Q: The target is a PF13711 domain protein from Selenomonas, with this sequence: MVKSLPTWGELFGYRLFFWSNENDEPVHIHVCKGVPTPNATKIWIPPTGNPIVAHNHSGIPTKDLNRLLKGIAANKESIVYSWYQHFGRL

The starting nanobody, numbered sequentially along its chain, is: QVQLQESGGGLVQAGGSLKLSCTASGLTSDIIVLGWFRQIARKKREFVASIGTLLGSTNYLDSVKGRFIISRDDAKNTLYLQMNSLKPEDTAVYYCAAARPGFGEGREEGYDYWGQGTQVTVSS

Predicted structure:
Amino acid sequence: MVKSLPTWGELFGYRLFFWSNENDEPVHIHVCKGVPTPNATKIWIPPTGNPIVAHNHSGIPTKDLNRLLKGIAANKESIVYSWYQHFGRL
Amino acid sequence: QVQLQESGGGLVQAGGSLKLSCTASGLTSDIIVLGWFRQIARKKREFVASIGTLLGSTNYLDSVKGRFIISRDDAKNTLYLQMNSLKPEDTAVYYCAAARPGFGEGREEGYDYWGQGTQVTVSS
């Protein structure tokens, strides 16, 4: 059964987290308000460049999504460190 | 015991350049961000620039972007700040800092270790 890992952190009232079964996917983080759901917004975190919205199926408003992208970019090293601790290097 | 020591500060005329160095010892593998902050008298420390140890990601204060360049030399455990086109408003005590994983890589509260500071004075 798929479970969320402990929350990486919160930005602007949103939880940032990983699912426990991320397999061999490139580094990314999910964003939700409240309890994590399967449609939680997904953000790719490439090794270089800005974070990229993979999908926004949970419908985060554009204003909040833009703030989240900036906040994720400003915390990119910490997020990637946490990914490596859970899933290993890309 | 993480120790950070800044050097390279001094007096320079406006339009000039300086290169700051920060030598580090005792860095643990969980140090993921190195940064520069500055403090103008009677104000909070202001974020200037940071560089990540995992991806090499850089962030800059908007007012220094394009003028300041952060870099590091892993072999020497040294962090640099190349400061070009200096202005009188760049006058401050500059601090080197290091952060373990956490929030606020661009905020003073996110850094765990600090140097003692080096004075940069830009005259008009």

A: All structures and binding effects here come from computation rather than measurement.

Q: What happens when the binder changes Ile32 to Tyr in CDR1, and Gly52 to Asn and Leu54 to Tyr in CDR2?

A: Predicted affinity is far lower, so the starting design remains the reference, the best so far. Binder Ile32 and Leu54 normally rest against target Tyr81, while Gly52 grazes target Glu77. Larger side chains may crowd this helix, but the mutant has no reliable pose to show it.

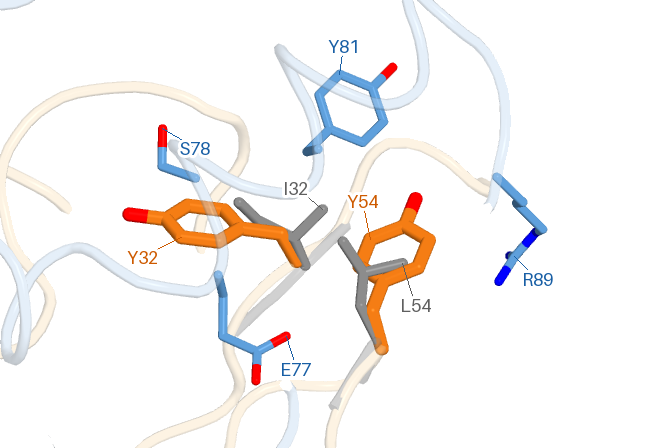
Ile32 to Tyr and Leu54 to Tyr are overlaid near target Glu77, Ser78 and Tyr81, with old side chains gray, new ones orange and target residues blue. Only one of the repeated predictions is pictured each time, with dashes for its possible hydrogen bonds; the text follows the consensus of the predictions, so the two can differ.

Q: What about Val33 to Ile, with Phe103 to Leu in CDR3?

A: The pair is predicted to be harmless, with no clear gain, and the reference stays. Ile33 meets target Glu77 as valine does. Leu103 keeps target Trp8 but loses Gly9, and binder Leu54 and Leu55 lose backbone hydrogen bonds to Glu77, at no evident cost.

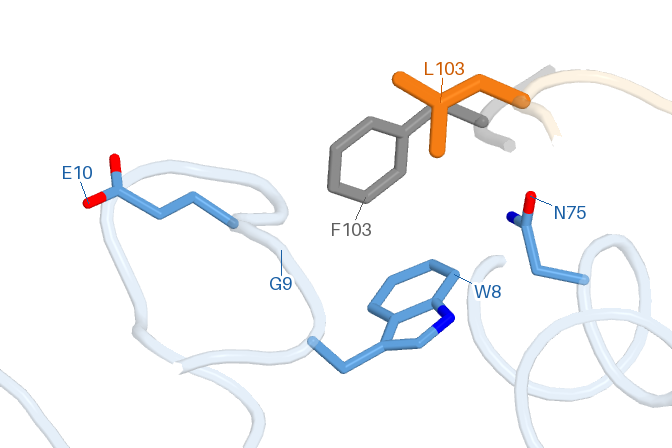
Phe103 to Leu is shown with target Trp8, Gly9, Glu10 and Asn75.

Q: And Gly56 to Tyr with Ser57 to Arg?

A: These are predicted to be severely damaging, and no dependable pose emerges. In the reference, both binder backbones hydrogen-bond to target Glu77, as does the serine side chain. Arginine might seem a natural partner for glutamate, but two bulky residues may distort the loop that holds it.

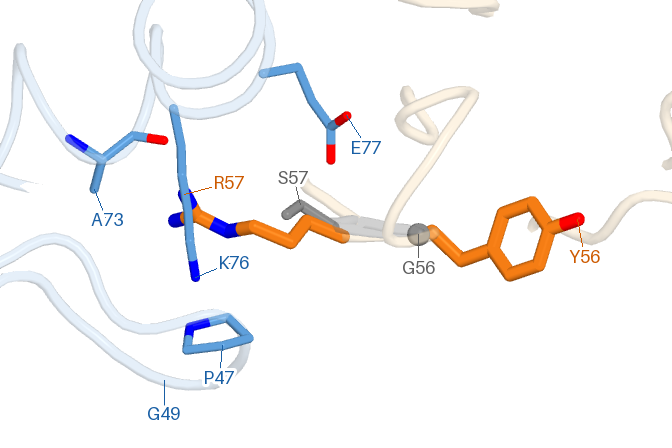
Gly56 to Tyr and Ser57 to Arg are overlaid near target Pro47, Lys76 and Glu77.

Q: How does CDR3 take Gly102 to Ser, Phe103 to Leu and Gly106 to Leu?

A: This mutant is expected to be a much stronger binder and becomes the reference. Ser102 keeps the backbone bond to target Ser78. Leu103 extends beyond target Trp8 and Gly9 to Glu10, Leu11 and Asn75, while Leu106 reaches target Ala74 where glycine has no lasting contact. Binder Leu54 gains target Tyr84, Pro101 gains Ser78, and Asn59 bonds to the Ala74 backbone. Leu103 brings no gain alongside Ile33, so its new neighbours may help seat it, though credit belongs to the trio.

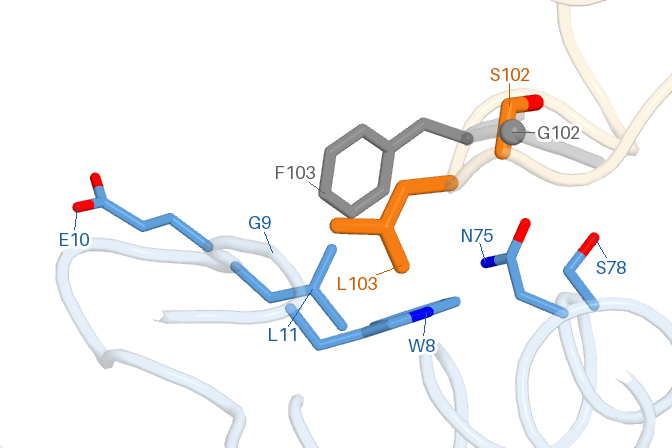
Gly102 to Ser and Phe103 to Leu appear with target Trp8 through Leu11, Asn75 and Ser78.

Q: From there, what do Ile32 to Lys, Leu54 to Arg and Ser57 to Phe do?

A: They are predicted to impair binding greatly, leaving the pose uncertain. Charges replace two hydrophobic binder residues beside target Tyr81, and phenylalanine lacks the hydroxyl that bonds to target Glu77. Either could be costly.

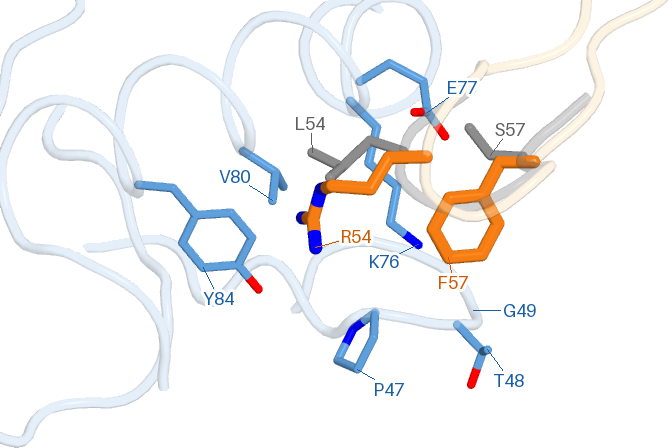
Leu54 to Arg and Ser57 to Phe are overlaid near target Lys76, Glu77, Val80 and Tyr84.

Q: What about Leu103 to Phe, Gly104 to Val and Glu105 to Tyr?

A: Predicted affinity is much lower, with no trustworthy pose. In the reference, binder residues 104 and 105 make backbone bonds to target Asn75, and Glu105 also bonds to target Ser78. Three enlarged neighbours may disturb that arrangement.

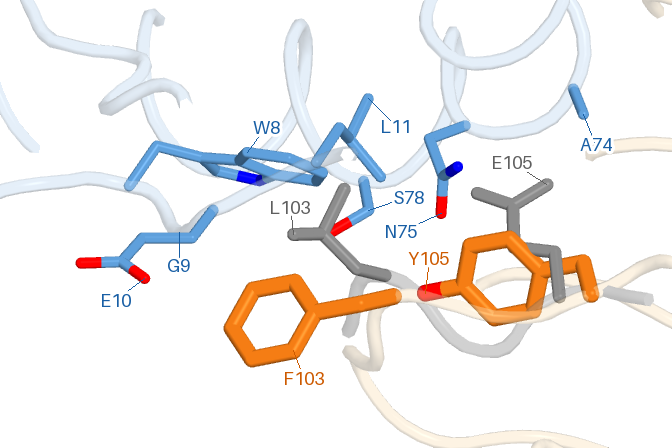
Leu103 to Phe and Glu105 to Tyr appear with target Trp8 through Leu11, Asn75 and Ser78.

Q: And Gly52 to Ser with Leu55 to Val?

A: A far weaker binder is expected, and its placement is unresolved. Binder Leu55 lies against target Pro47, Lys76, Glu77 and Val80, a patch that shorter valine may fail to fill. Serine could also crowd the loop near Glu77.

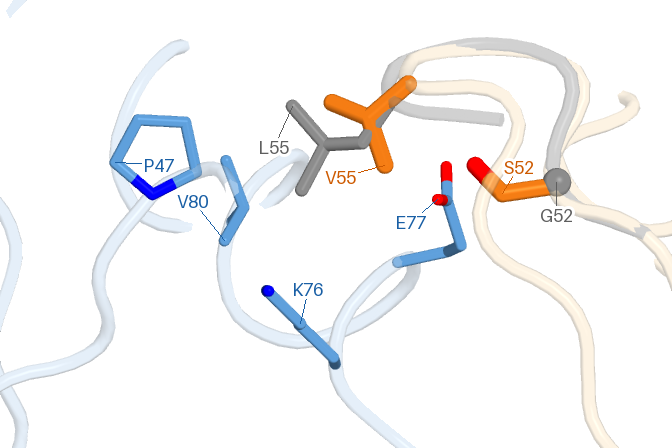
Gly52 to Ser and Leu55 to Val are overlaid near target Pro47, Lys76, Glu77 and Val80.

Q: What if Gly52 to Ser comes with Leu103 to Pro instead?

A: This is predicted to be very harmful, again without a credible pose. Proline constrains the backbone and lacks leucine's reach toward the target strand from Trp8 to Leu11. Ser52, shared with the previous mutant, is also a suspect.

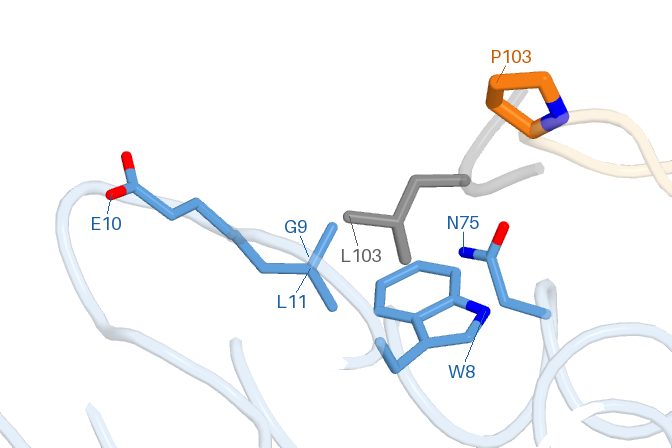
Leu103 to Pro is shown with target Trp8 through Leu11 and Asn75.

Q: How do Leu55 to Phe and Leu103 to Phe fare?

A: They are predicted to impair binding sharply. Phe55 keeps leucine's partners, and Phe103 loses only target Glu10. However, binder Leu54 loses target Val80 and Tyr84, and Gly56 loses its bond to target Glu77. The rings may fit locally while displacing CDR2.

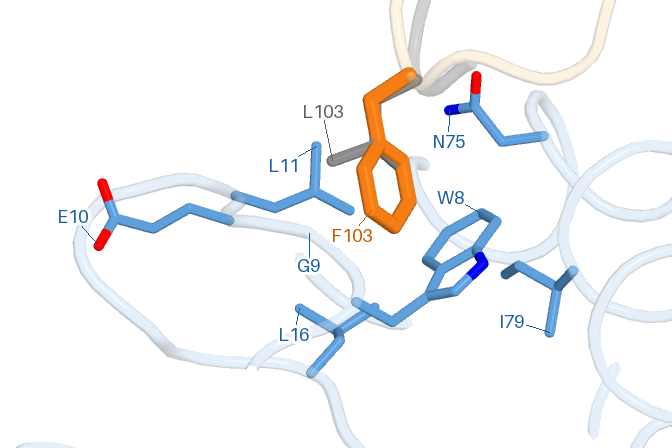
Leu103 to Phe appears with target Trp8 through Leu11, Leu16, Asn75 and Ile79.

Q: What about Ser57 to Thr, Asn59 to Ala and Leu103 to Val?

A: Despite their modest chemistry, they are predicted to be highly damaging, and no pose is reliable. Alanine cannot make Asn59's side-chain bond to the target Ala74 backbone, valine has less reach toward the target strand, and threonine adds a methyl near target Glu77. Their effects cannot be separated.

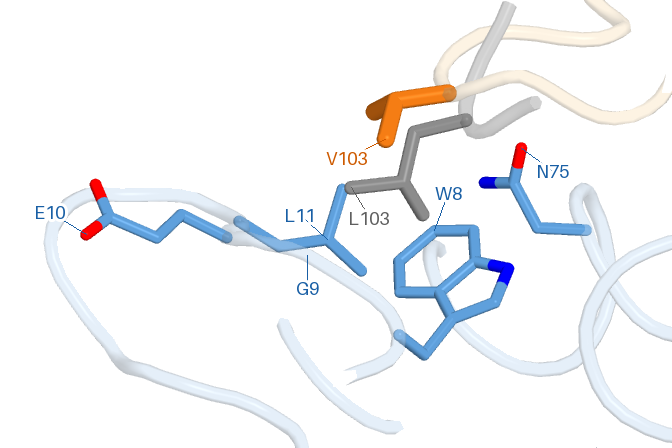
Leu103 to Val is shown with target Trp8 through Leu11 and Asn75.

Q: And Ile32 to Leu, Leu103 to Arg and Leu106 to Phe?

A: Predicted affinity is far lower. Leu32 retains target Glu77, Ser78 and Tyr81, and Phe106 retains Ala74, but Arg103 holds no consistent contact. Binder Ser102 and Gly104 lose their backbone bonds, and Pro101 leaves target Ser78. A charge beside target Trp8 and Leu11 plausibly unseats CDR3.

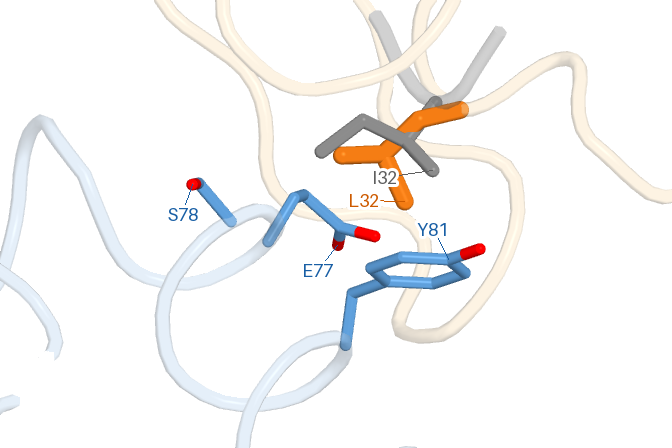
Ile32 to Leu appears with target Glu77, Ser78 and Tyr81.

Q: What do Leu54 to Ile and Gly56 to Ala do?

A: The mutant is expected to be a weaker binder. Ile54 keeps target Tyr81 and the backbone bond to Glu77 but loses Val80 and Tyr84, while Ala56 gives up its bond to Glu77. Binder Asn59 also loses its bond to target Ala74. Branching near the backbone, or an added methyl, may be enough to shift this loop.

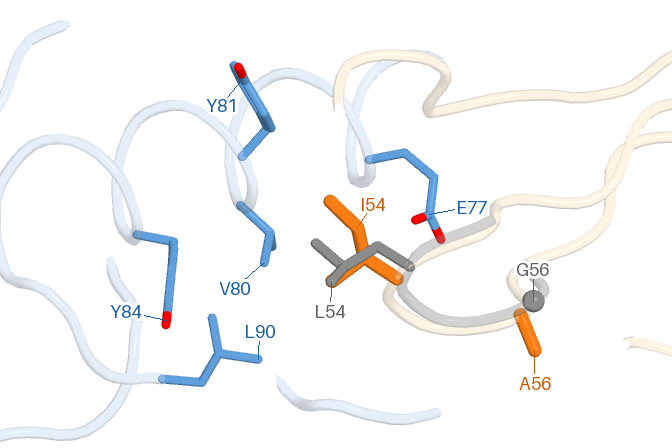
Leu54 to Ile and Gly56 to Ala appear with target Glu77, Val80, Tyr81 and Tyr84.

Q: How about Val33 to Asn, Thr53 to Arg and Gly104 to Tyr?

A: These are predicted to be tolerated, and the reference is unchanged. Asn33 still meets target Glu77, which Arg53, like threonine, only brushes. Tyr104 preserves the bond to target Asn75, probably because it uses the backbone. Binder Asn59 loses its bond to target Ala74, so that bond appears dispensable here.

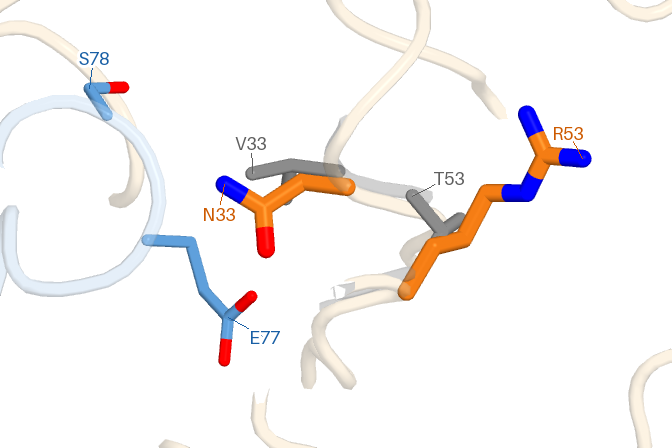
Val33 to Asn and Thr53 to Arg are shown with target Glu77 and Ser78.

Q: And Ser29 to Asp with Val33 to Ile, both in CDR1?

A: The pair is predicted to be helpful and enters the reference. The contacts do not explain why: residue 29 still only skims target Tyr81, residue 33 still meets target Glu77, and binder Ile32 loses Glu77.

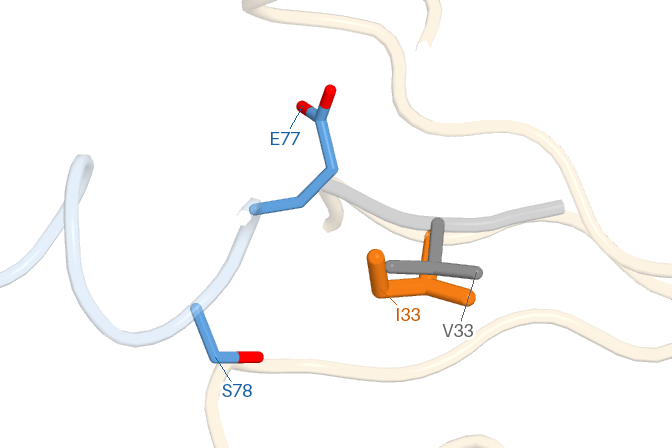
Val33 to Ile appears with target Glu77 and Ser78.

Q: What follows from Pro101 to Asn, Ser102 to Tyr and Gly104 to Gln?

A: Much lower affinity is predicted, with no convincing pose. Binder Pro101 normally sits against target Ser78 and Tyr81, and Ser102 bonds to Ser78. Since position 104 can accept tyrosine, losing proline's rigidity or crowding position 102 seems the likelier cause.

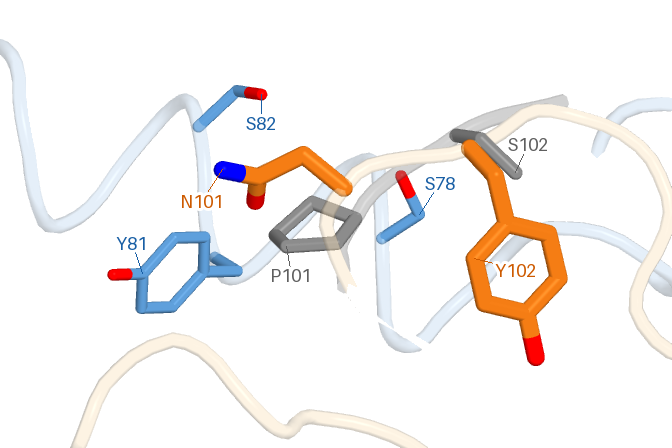
Pro101 to Asn and Ser102 to Tyr appear with target Ser78, Tyr81 and Ser82.

Q: What about Asp29 to Pro, Pro101 to Ala and Ser102 to Trp?

A: They are predicted to be very damaging. Pro29 stays marginal, and Ala101 keeps target Tyr81 while making a backbone bond to Ser78. Trp102 loses serine's bond to Ser78, and binder Leu103 loses target Trp8 and Gly9. The large ring may push CDR3 out of place.

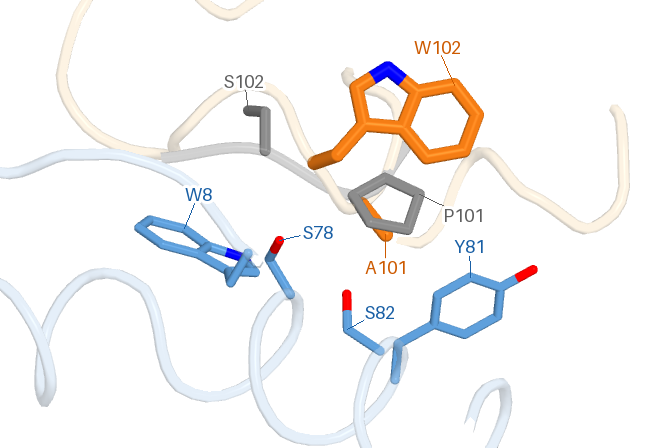
Pro101 to Ala and Ser102 to Trp appear with target Trp8, Ser78, Tyr81 and Ser82.

Q: And Leu55 to Asn with Pro101 to Ala?

A: A much weaker binder is expected, with its pose in doubt. Polar asparagine probably suits target Pro47 and Val80 poorly, and alanine may loosen CDR3 beside target Tyr81.

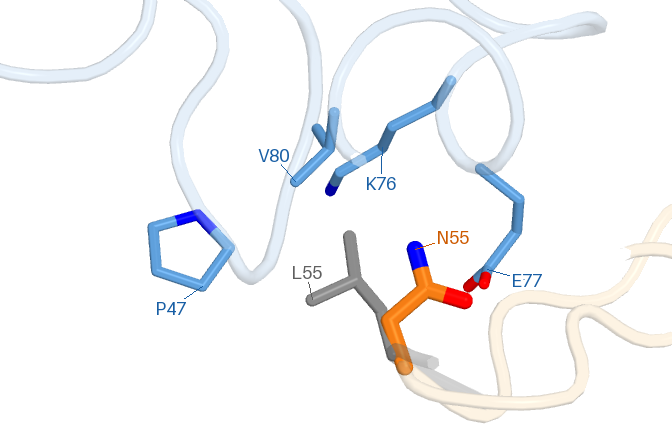
Leu55 to Asn is overlaid near target Pro47, Lys76, Glu77 and Val80.

Q: How do Ile33 to Ala and Leu103 to Ser fare?

A: They are predicted to be strongly harmful. Ala33 no longer holds target Glu77, and Ser103 keeps only target Trp8. Binder Glu105 gains contacts with target Asn75 and Ser78, but Leu54, Asn59 and Pro101 each lose one. Both new side chains seem too short to fill the vacated space.

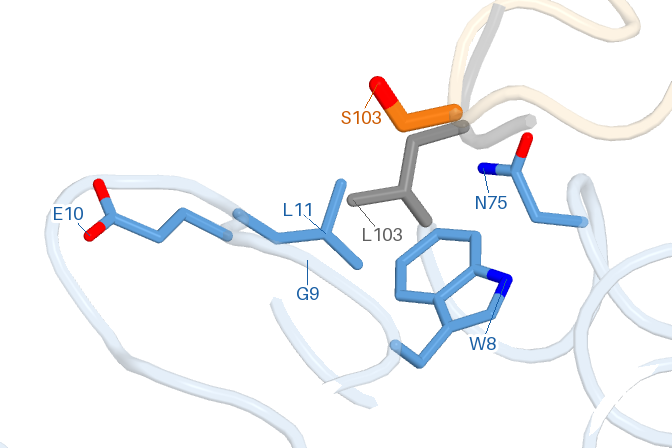
Leu103 to Ser is shown with target Trp8 through Leu11 and Asn75.

Q: Which design is best overall?

A: It carries Ser29 to Asp, Val33 to Ile, Gly102 to Ser, Phe103 to Leu and Gly106 to Leu. It has a confidently modelled interface and far higher predicted affinity than the start. Its sequence is: QVQLQESGGGLVQAGGSLKLSCTASGLTDDIIILGWFRQIARKKREFVASIGTLLGSTNYLDSVKGRFIISRDDAKNTLYLQMNSLKPEDTAVYYCAAARPSLGELREEGYDYWGQGTQVTVSS

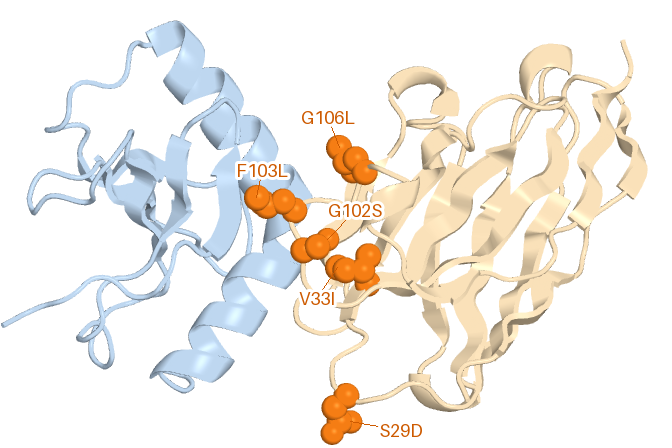
The final complex shows the target in pale blue, the binder in pale orange and side chains that differ from the start as orange spheres.

Q: What does this target want from a binder?

A: The predictions favor a CDR2 that holds target Glu77 through the backbone of residues 54 to 57 and the Ser57 hydroxyl, with glycine at 52 and 56. They favor leucine at 54 against target Val80, Tyr81 and Tyr84, and at 55 against Pro47 and Val80. In CDR1, Ile32 covers target Tyr81, and Asp29 with Ile33 is preferred.

In CDR3, they favor Pro101 and a small residue at 102 beside target Ser78, Leu103 against the Trp8 to Leu11 strand, backbone bonds to Asn75, and Leu106 on Ala74. Positions 33, 53 and 104 allow some variety.

Because the replacements come in groups, individual preferences are inferences. The predictions argue against bulk at 56, 57 and 102, charge at 32, 54 and 103, and exchanging the leucines at 55 and 103 for shorter, polar or aromatic residues.